Scientist: The target is a thioredoxin-like fold domain-containing protein from Actinomycetota.
Target sequence: MSSYLLDKESEELLIAVIKNDCPTCQLLIPTLDNLGKAGKVTVVLQDEIDFPSEADWVIDDKELEVSWNLNLDSVPTLLHFKNGREIERTVGWSREEWRKITGDSTLGDDLPEFKPG
Nanobody starting sequence: QVQLQESGGGLVQAGGSLRLSCAASGRIGGILTMGWFRQAPGKEREFVAAINLIGRKTYDADSVKGRFAISRDNAKNTVYLQMNSLKPEDTAVYYCAADTSLWLSVDPNEWDYWGQGTQVTVSS

Co-folded model of the target and the binder:
């Protein structure tokens, strides 16, 4: 039996994890908001960071349970899940890496090429 | 490496309520999904409810929809099954399950971790 309740809709899922006292995370907030509104990313907030959207794709993780279960050790982190399993992650901001993972070749035109997490 | 411990089972009259708890311990990093299955005597283990720990989305089997609700509390890796309007046909051993995949499957063989089960008996 191969019937799944959550869609294999999670065939491709991107998760970005951020927190307030993280300069790179702050830099990425508008980019993440646009990606989320476009249905491309789920954003996980580790604390009281001021994120502009309140939506199903914005996850309150002030208790850090999600972060713990994702084995997070730094932020920002972009995680890529395919077929229910994590296949890659990248820490910090890299325009090239984020474009590759998101499939958005215009992403971050207004951001630096690289900013560590 | 993950241990799941159910509690809250017991004997209850039809129409009554119970709340089951499942606490995960051990090497719980990587657990992304938790859920409940049940097994009545002579039957196969069947899906009851599950929760995606990332998106906090929940799913219920049709047979319990509107009567049972899965949730989790602020304590790490603990889920609950609130069972209301209980019927004799809900009598079963209820098992907590957990998995490292984001996918929710009704197939018990797709779940990696299991508790020992807690008996729920609903009398007429």
């Amino acid at each position: 039996m191969s019937s799944y309740l959550l869609d294999k809709e999670s065939e491709e899922l991107l998760i970005a994890v951020i927190k307030n006292d993280c300069p790179t995370c702050q830099l990425l907030i508008p980019t993440l908001d646009n990606l989320g509104k476009a249905g491309k990313v789920t954003v996980v907030l580790q604390d009281e960071i001021d994120f502009p959207s309140e939506a199903d794709w914005v996850i309150d993780d002030k208790e850090l349970e999600v972060s713990w279960n994702l084995n997070l050790d730094s932020v920002p982190t972009l995680l890529h899940f395919k077929n229910g399993r994590e296949i890659e992650r990248t820490v910090g901001w890299s325009r090239e890496e984020w474009r590759k993972i998101t499939g958005d070749s215009t992403l971050g035109d207004d951001l630096p090429e690289f900013k560590p997490g | 490496q993950v241990q799941l411990q159910e509690s809250g089972g017991g004997l209850v009259q039809a129409g009554g309520s119970l709340r089951l708890s499942c606490a995960a311990s051990g090497r719980i990093g990587g657990i992304l999904t938790m859920g409940w299955f049940r097994q009545a005597p002579g039957k196969e283990r069947e899906f009851v409810a599950a929760i995606n720990l990332i998106g906090r989305k929940t799913y219920d089997a049709d047979s319990v929809k509107g009567r049972f609700a899965i949730s989790r509390d602020n304590a790490k890796n603990t889920v609950y099954l609130q069972m209301n309007s209980l019927k004799p046909e809900d009598t079963a051993v209820y098992y907590c399950a957990a998995d490292t995949s984001l996918w929710l499957s009704v197939d018990p063989n797709e779940w990696d971790y299991w508790g020992q089960g807690t008996q729920v008996t609903v009398s007429s």

Colleague: A structure prediction model produced every structure and every binding outcome discussed here; none of them is a laboratory measurement.

Scientist: The first variant is G29E + N52S + Y59W + L104M. Residue 29 is in CDR1, 52 and 59 are in CDR2, and 104 is in CDR3, counting straight along the chain rather than by an antibody scheme. What do the old residues do?

Colleague: G29 only grazes the target's W68, N69 and N71, and N52 has no steady contact. Y59 packs against the target's L6. L104 also packs on L6, and its backbone hydrogen-bonds with the backbone of the target's L5. The variant scores below the parent sequence, which stays the starting design. The model doesn't settle on a reliable arrangement, so there are no new contacts to read. One possible strain is a charged side chain where a bare glycine sat beside W68, but four mutations arrive together and none can be singled out.

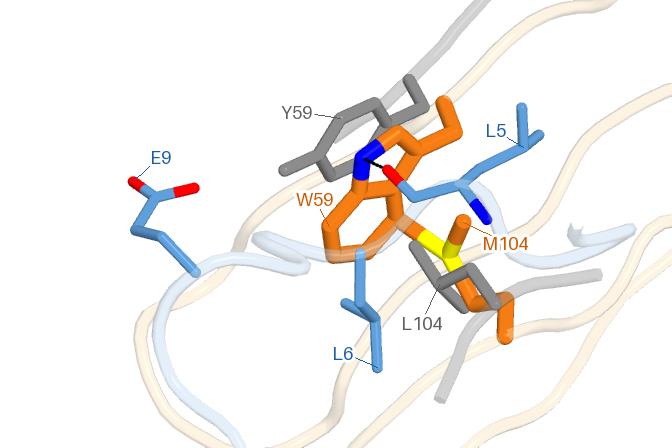
Close-up of L104M and Y59W near the target's L5, L6 and E9, with the old side chains in gray, the new ones in orange and the target's residues in blue. These views use one predicted model apiece and draw its polar contacts as dashes; the text goes by what most predictions agree on, which may be fewer bonds.

Scientist: Now I28T + Y59D + W103L + V106A. In the parent sequence, I28 in CDR1 packs on the target's W68, and Y59 on L6. In CDR3, W103 lies against the target's N83 and G84, and V106 against L5. How does this one do?

Colleague: It is computed to be favorable, clearly above the parent sequence, so all four mutations carry forward. T28 now hydrogen-bonds to W68, D59 packs on L5, and L103 reaches L6 while keeping N83 and G84. A106 does little more than brush Y4. The new hydrogen bond at W68 may contribute, though the gain belongs to the set and could even hide a mutation that hurts.

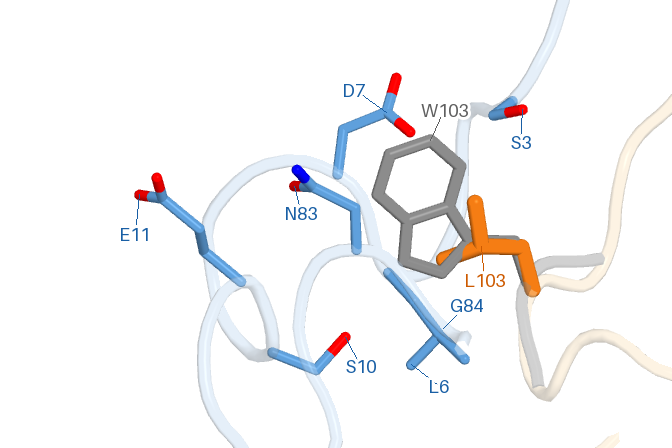
Close-up of W103L with the target's S3, L6, D7, S10, E11, N83 and G84.

Scientist: Two of those positions change again in D59Y + A106T. D59 packs on the target's L5 and A106 just brushes Y4. So tyrosine returns at 59, and 106 receives a residue it has not had before?

Colleague: Yes, and the pair is predicted to be advantageous, so Y59 and T106 join the parent sequence. Oddly, neither new residue shows a steady contact with the target, so the contacts don't account for the gain. One inference is that a neutral aromatic ring suits the neighborhood of greasy L5 better than a negative charge does.

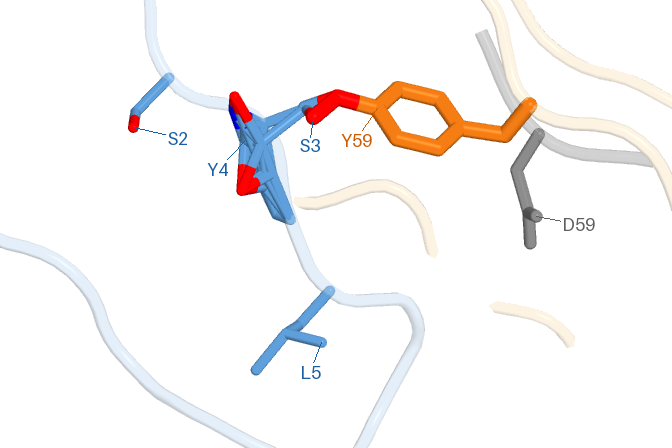
Close-up of D59Y with the target's S2, S3, Y4 and L5.

Scientist: What about G29Y + G30L + K57Q + L102Y? That puts side chains on two neighboring CDR1 glycines, removes a CDR2 charge and changes a CDR3 leucine.

Colleague: Beforehand, G29 grazes W68, N69 and N71, while G30 makes a backbone-to-backbone hydrogen bond with the target's N69. K57 has no steady contact. L102 packs on the target's F81 and G84, and also pairs with G84 through its backbone. The combination is predicted to be strongly damaging, and the parent sequence is kept. No dependable binding arrangement emerges. Tyrosine is larger than leucine and carries a polar hydroxyl, so it may fit poorly beside F81, but the glycine changes are equally open to suspicion.

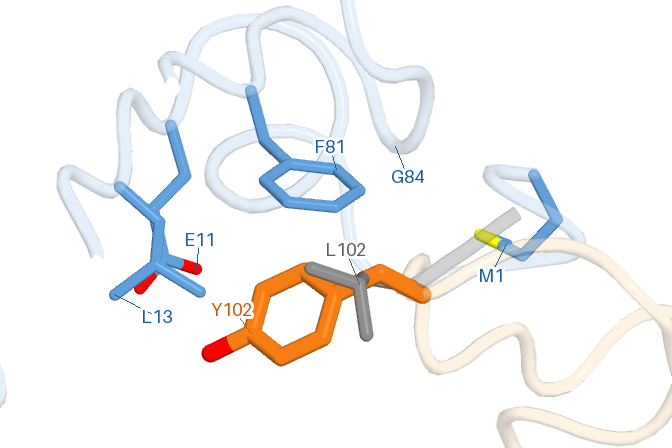
Close-up of L102Y with the target's M1, E11, L13, F81 and G84.

Scientist: Next comes L32I + L53N + L104A + T106R. I see L32 in CDR1 packing on the target's N69 and F81, and L53 in CDR2 lightly touching V66 and N69. L104 has its backbone pairing with L5 and its packing on L6, while T106 touches nothing steadily.

Colleague: This set scores far below the parent sequence, which therefore doesn't change. The model gives no trustworthy placement for the new side chains. Alanine is much smaller than leucine, so L104A probably gives up greasy contact with L6. How much of the loss that explains can't be separated from the other three mutations.

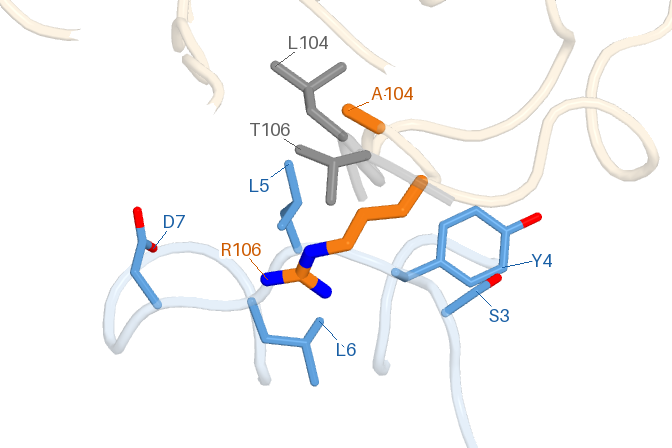
Close-up of L104A and T106R with the target's S3, Y4, L5, L6 and D7.

Scientist: Consider T28M + Y59L + L102I + L103H. T28 hydrogen-bonds to the target's W68, and Y59 has no steady contact. L102 packs on F81 and G84 with its backbone bond to G84, and L103 packs on N83 and G84.

Colleague: The variant is computed to be unfavorable, and the parent sequence stands. This time the contacts are visible. M28 merely skims W68 and N69, and L59 still lacks a steady contact. I102 shifts to L6, L13 and G84, keeping its backbone bond. H103 packs on L6, N83 and G84, and its side chain hydrogen-bonds to the backbone of G84. Elsewhere, the binder's R72 stops packing on the target's E65, and L104 loses its backbone bond with L5. Methionine cannot replace threonine's hydrogen bond to W68, which may be part of the cost.

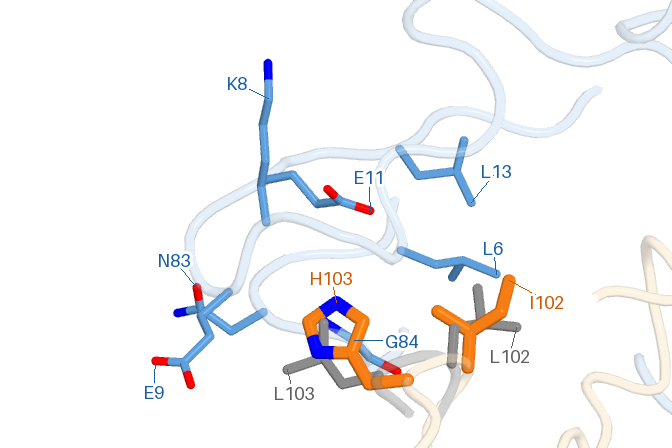
Close-up of L103H and L102I with the target's L6, K8, E9, E11, L13, N83 and G84.

Scientist: G30N + L102E revisits two positions. G30 has the backbone bond with N69, and L102 has its packing on F81 and G84 plus the backbone bond to G84. Does a smaller set fare better?

Colleague: No, it is predicted to be heavily damaging, so neither mutation is kept. The complex isn't placed with any confidence. Glutamate puts a negative charge where leucine met aromatic F81, a plausible mismatch, although G30N could also be responsible.

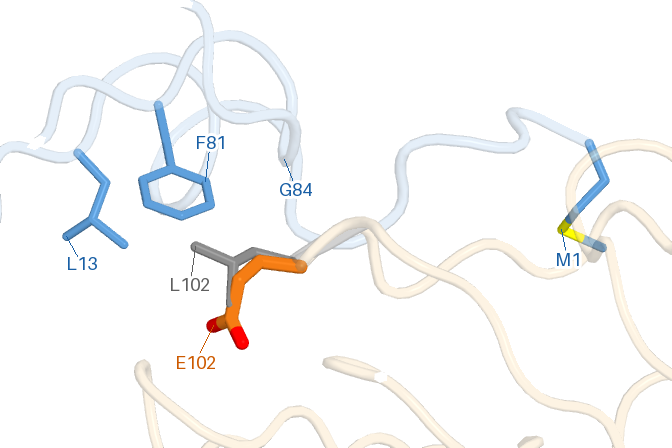
Close-up of L102E with the target's M1, L13, F81 and G84.

Scientist: And I31F + R56Y + S101V + L104Q? These span all three binding loops.

Colleague: In the parent sequence, the backbone of I31 hydrogen-bonds to the target's N69, and R56 forms a salt bridge with E65. S101 packs on R85, while L104 pairs with L5 and packs on L6. The variant falls far below that parent, which remains in place. Its modelled interface is too uncertain to interpret. Tyrosine carries no positive charge to answer E65, so losing that salt bridge is one likely contributor among four mutations.

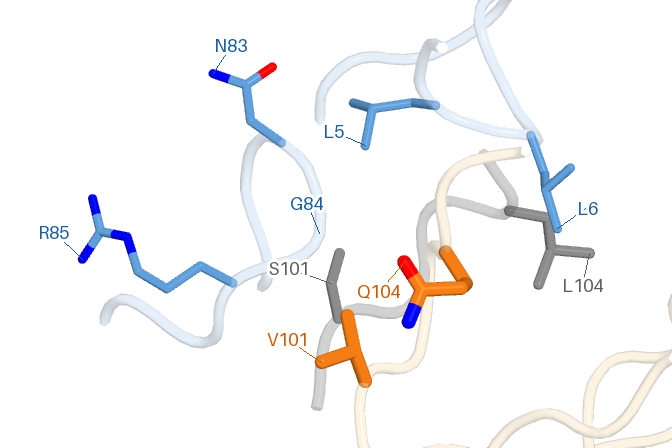
Close-up of L104Q and S101V with the target's L5, L6, N83, G84 and R85.

Scientist: G29R + L103Y adds a positive charge in CDR1 and a ring in CDR3. The old G29 only grazes W68, N69 and N71, and L103 packs on N83 and G84. Is there something to gain here?

Colleague: The computed outcome is unfavorable, and the parent sequence holds. Yet R29 appears busy: it packs on W68 and N71, hydrogen-bonds to N71 and to the backbone of L72, and forms a salt bridge with the target's D73. Y103 keeps the packing on N83 and G84. The contacts don't explain the drop. The lesson is that a longer list of contacts doesn't guarantee a better prediction.

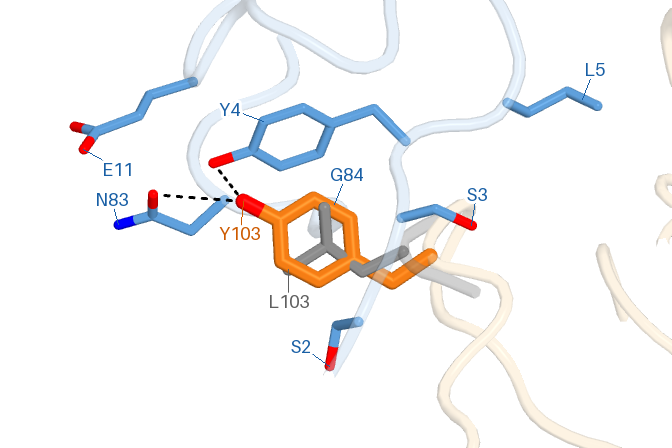
Close-up of L103Y with the target's S2, S3, Y4, L5, E11, N83 and G84.

Scientist: Then L32V + T106E. L32 packs on the target's N69 and F81, and T106 has no steady contact.

Colleague: It is predicted to be severely damaging, so L32 and T106 stay. No reliable pose comes out. Valine is smaller than leucine and may fill the space by F81 less well, but the new charge at 106 arrives at the same time.

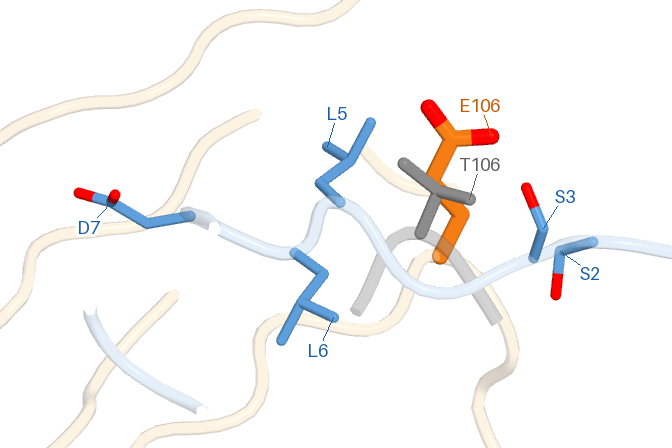
Close-up of T106E with the target's S2, S3, L5, L6 and D7.

Scientist: Here is a single mutation, E110D, near the end of CDR3. E110 has no steady target contact, and the charge is preserved.

Colleague: It is tolerated, scoring about level with the parent sequence, but it isn't carried forward. D110 makes no steady contact either. Two contacts elsewhere disappear, I54 packing on the target's L70 and the backbone bond between L104 and L5, without a clear penalty. Keeping the same charge in a residue that touches little probably explains the small effect.

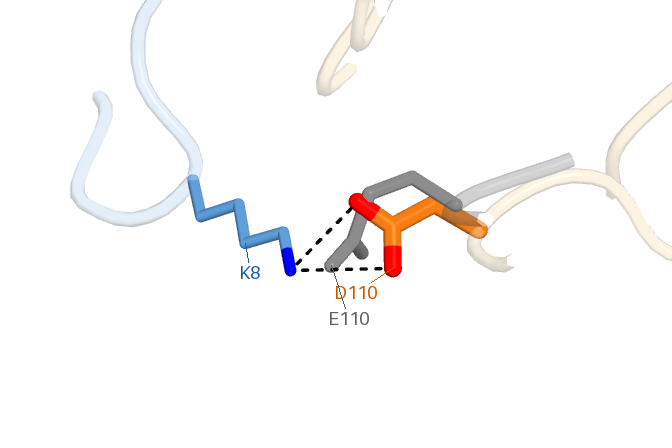
Close-up of E110D with the target's K8.

Scientist: Another single mutation: I31N. The backbone of I31 hydrogen-bonds to the target's N69. Since that bond doesn't come from the side chain, does the swap matter?

Colleague: It matters a great deal: I31N alone scores far below the parent sequence, which keeps its isoleucine. The backbone bond to N69 survives. L53 even gains packing on V66 and N69, while I54 loses L70. Those contacts don't explain so large a fall. A polar side chain may simply suit this spot less well than a greasy one.

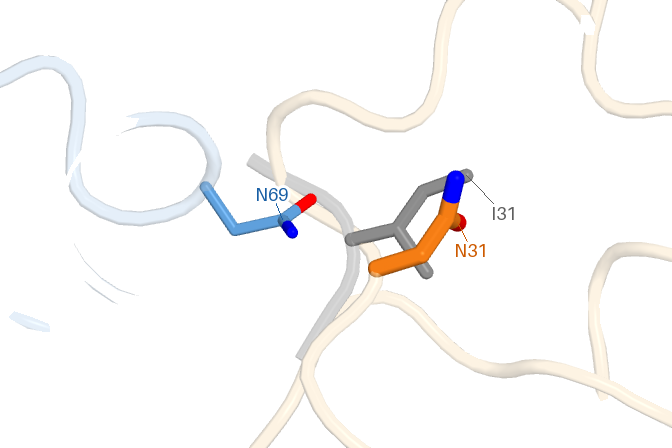
Close-up of I31N with the target's N69.

Scientist: K57Y + S101H pairs a CDR2 lysine that has no steady contact with a CDR3 serine that packs on the target's R85.

Colleague: The pair is computed to be strongly unfavorable, and both old residues are retained. Y57 makes no steady contact. H101 still packs on R85 and adds a hydrogen bond to it, so the visible contacts look no poorer. They give no explanation, and the two mutations can't be told apart.

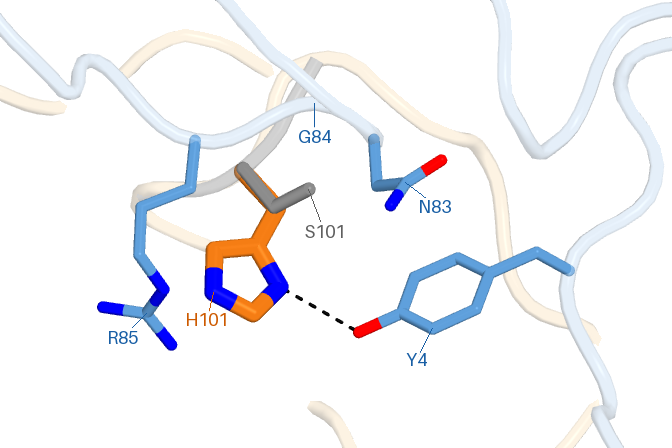
Close-up of S101H with the target's Y4, N83, G84 and R85.

Scientist: L104I is one mutation between two greasy residues of equal size. L104 has its backbone bond with L5 and packs on L6. Can so small a change register?

Colleague: It does. The variant scores above the parent sequence, so I104 becomes part of it, and this gain belongs to one mutation. The backbone bond with L5 remains, while the side chain's packing moves from L6 to L5. Isoleucine's different branching may fit better against L5.

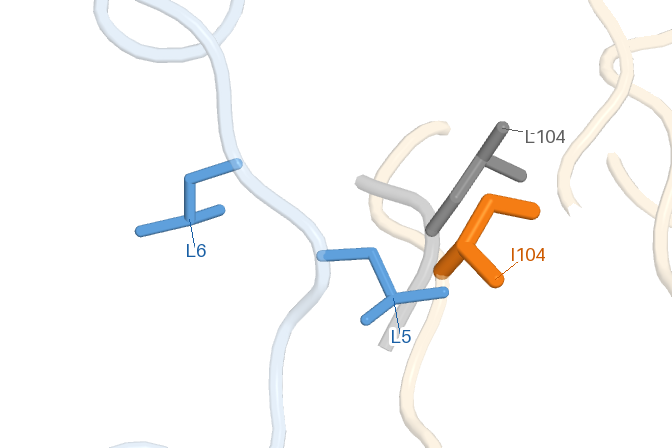
Close-up of L104I with the target's L5 and L6.

Scientist: With I104 in place, what of I31H + L53T + K57N + T106S?

Colleague: In this parent sequence, I31 barely meets N69, and L53 lightly touches V66 and N69. K57 now forms a salt bridge with the target's D7. T106 pairs with S3 backbone to backbone, its side chain hydrogen-bonds to the backbone of S3, and it packs on L5. The four mutations together are predicted to be very damaging, so the parent sequence is unchanged. The model offers no firm pose. Asparagine has no charge with which to hold D7, a likely loss, though not one that can be isolated.

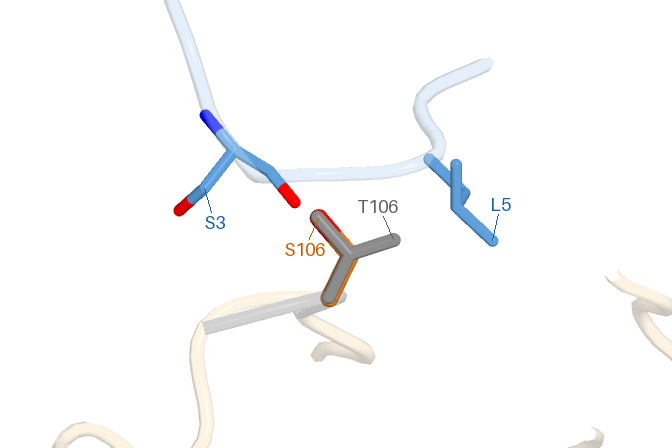
Close-up of T106S, laid onto the earlier design's pose, with the target's S3 and L5.

Scientist: And L53I + G55E + I104L + S105R? L53 and G55 make only light contacts, the latter with the target's I59. I104 pairs with and packs on L5, while S105 hydrogen-bonds to S3 and packs on Y4.

Colleague: That scores far below the parent sequence, and none of it is adopted. I53 touches the target as lightly as before, and E55 packs on L13. L104 returns to L6 without the backbone bond to L5, and Y59 loses its packing on L5. R105 sits near the target's R85, and repulsion between two positive charges probably hurts, alongside the other changes.

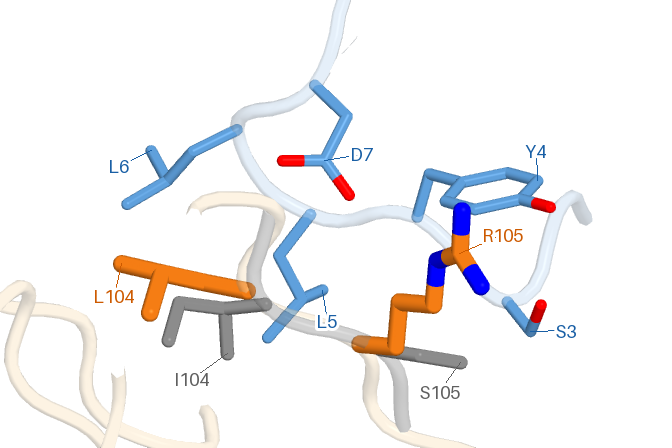
Close-up of I104L and S105R with the target's S3, Y4, L5, L6 and D7.

Scientist: Which sequence is the overall best, then?

Colleague: The one that took in L104I. Relative to the start it carries I28T + W103L + L104I + V106T, with Y59 back to its original identity. It is predicted to be far better than the starting design, with moderate confidence in the modelled interface.
Final nanobody sequence: QVQLQESGGGLVQAGGSLRLSCAASGRTGGILTMGWFRQAPGKEREFVAAINLIGRKTYDADSVKGRFAISRDNAKNTVYLQMNSLKPEDTAVYYCAADTSLLISTDPNEWDYWGQGTQVTVSS

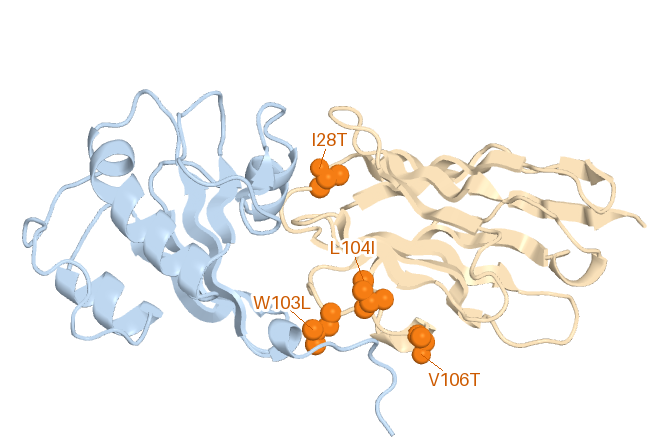
The whole final complex, with the target in pale blue, the binder in pale orange and the side chains that differ from the start as orange spheres.

Scientist: What does this target want from a binder?

Colleague: The predictions favor a greasy CDR3 edge. L102 sits against F81 and G84, L103 against Y4, L6, S10, N83 and G84, and I104 against L5. Isoleucine at 104 has the clearest support, because it was tested alone. At 102, the isoleucine, tyrosine and glutamate variants all fall short, always in company. Next door, S105 and T106 suit S3, Y4 and L5 as small polar residues. Arginine at 105 is best avoided near R85.

In CDR1, threonine at 28 can hydrogen-bond to W68. Glycines at 29 and 30 are the safer choice, since every replacement sits in a losing set. Isoleucine at 31 is firmly preferred over asparagine, and leucine at 32 packs on N69 and F81.

In CDR2, I54 packs on V66 and L70, and Y59 on L5. K57 is worth keeping for its salt bridge with D7, as R72 in the framework is for its bridge with E65. Position 110 looks more forgiving: E110D was tolerated, although E110 does touch Y4 in the final model. Above all, the predictions favor matching greasy with greasy and charge with opposite charge, and not trusting a new contact merely because it appears.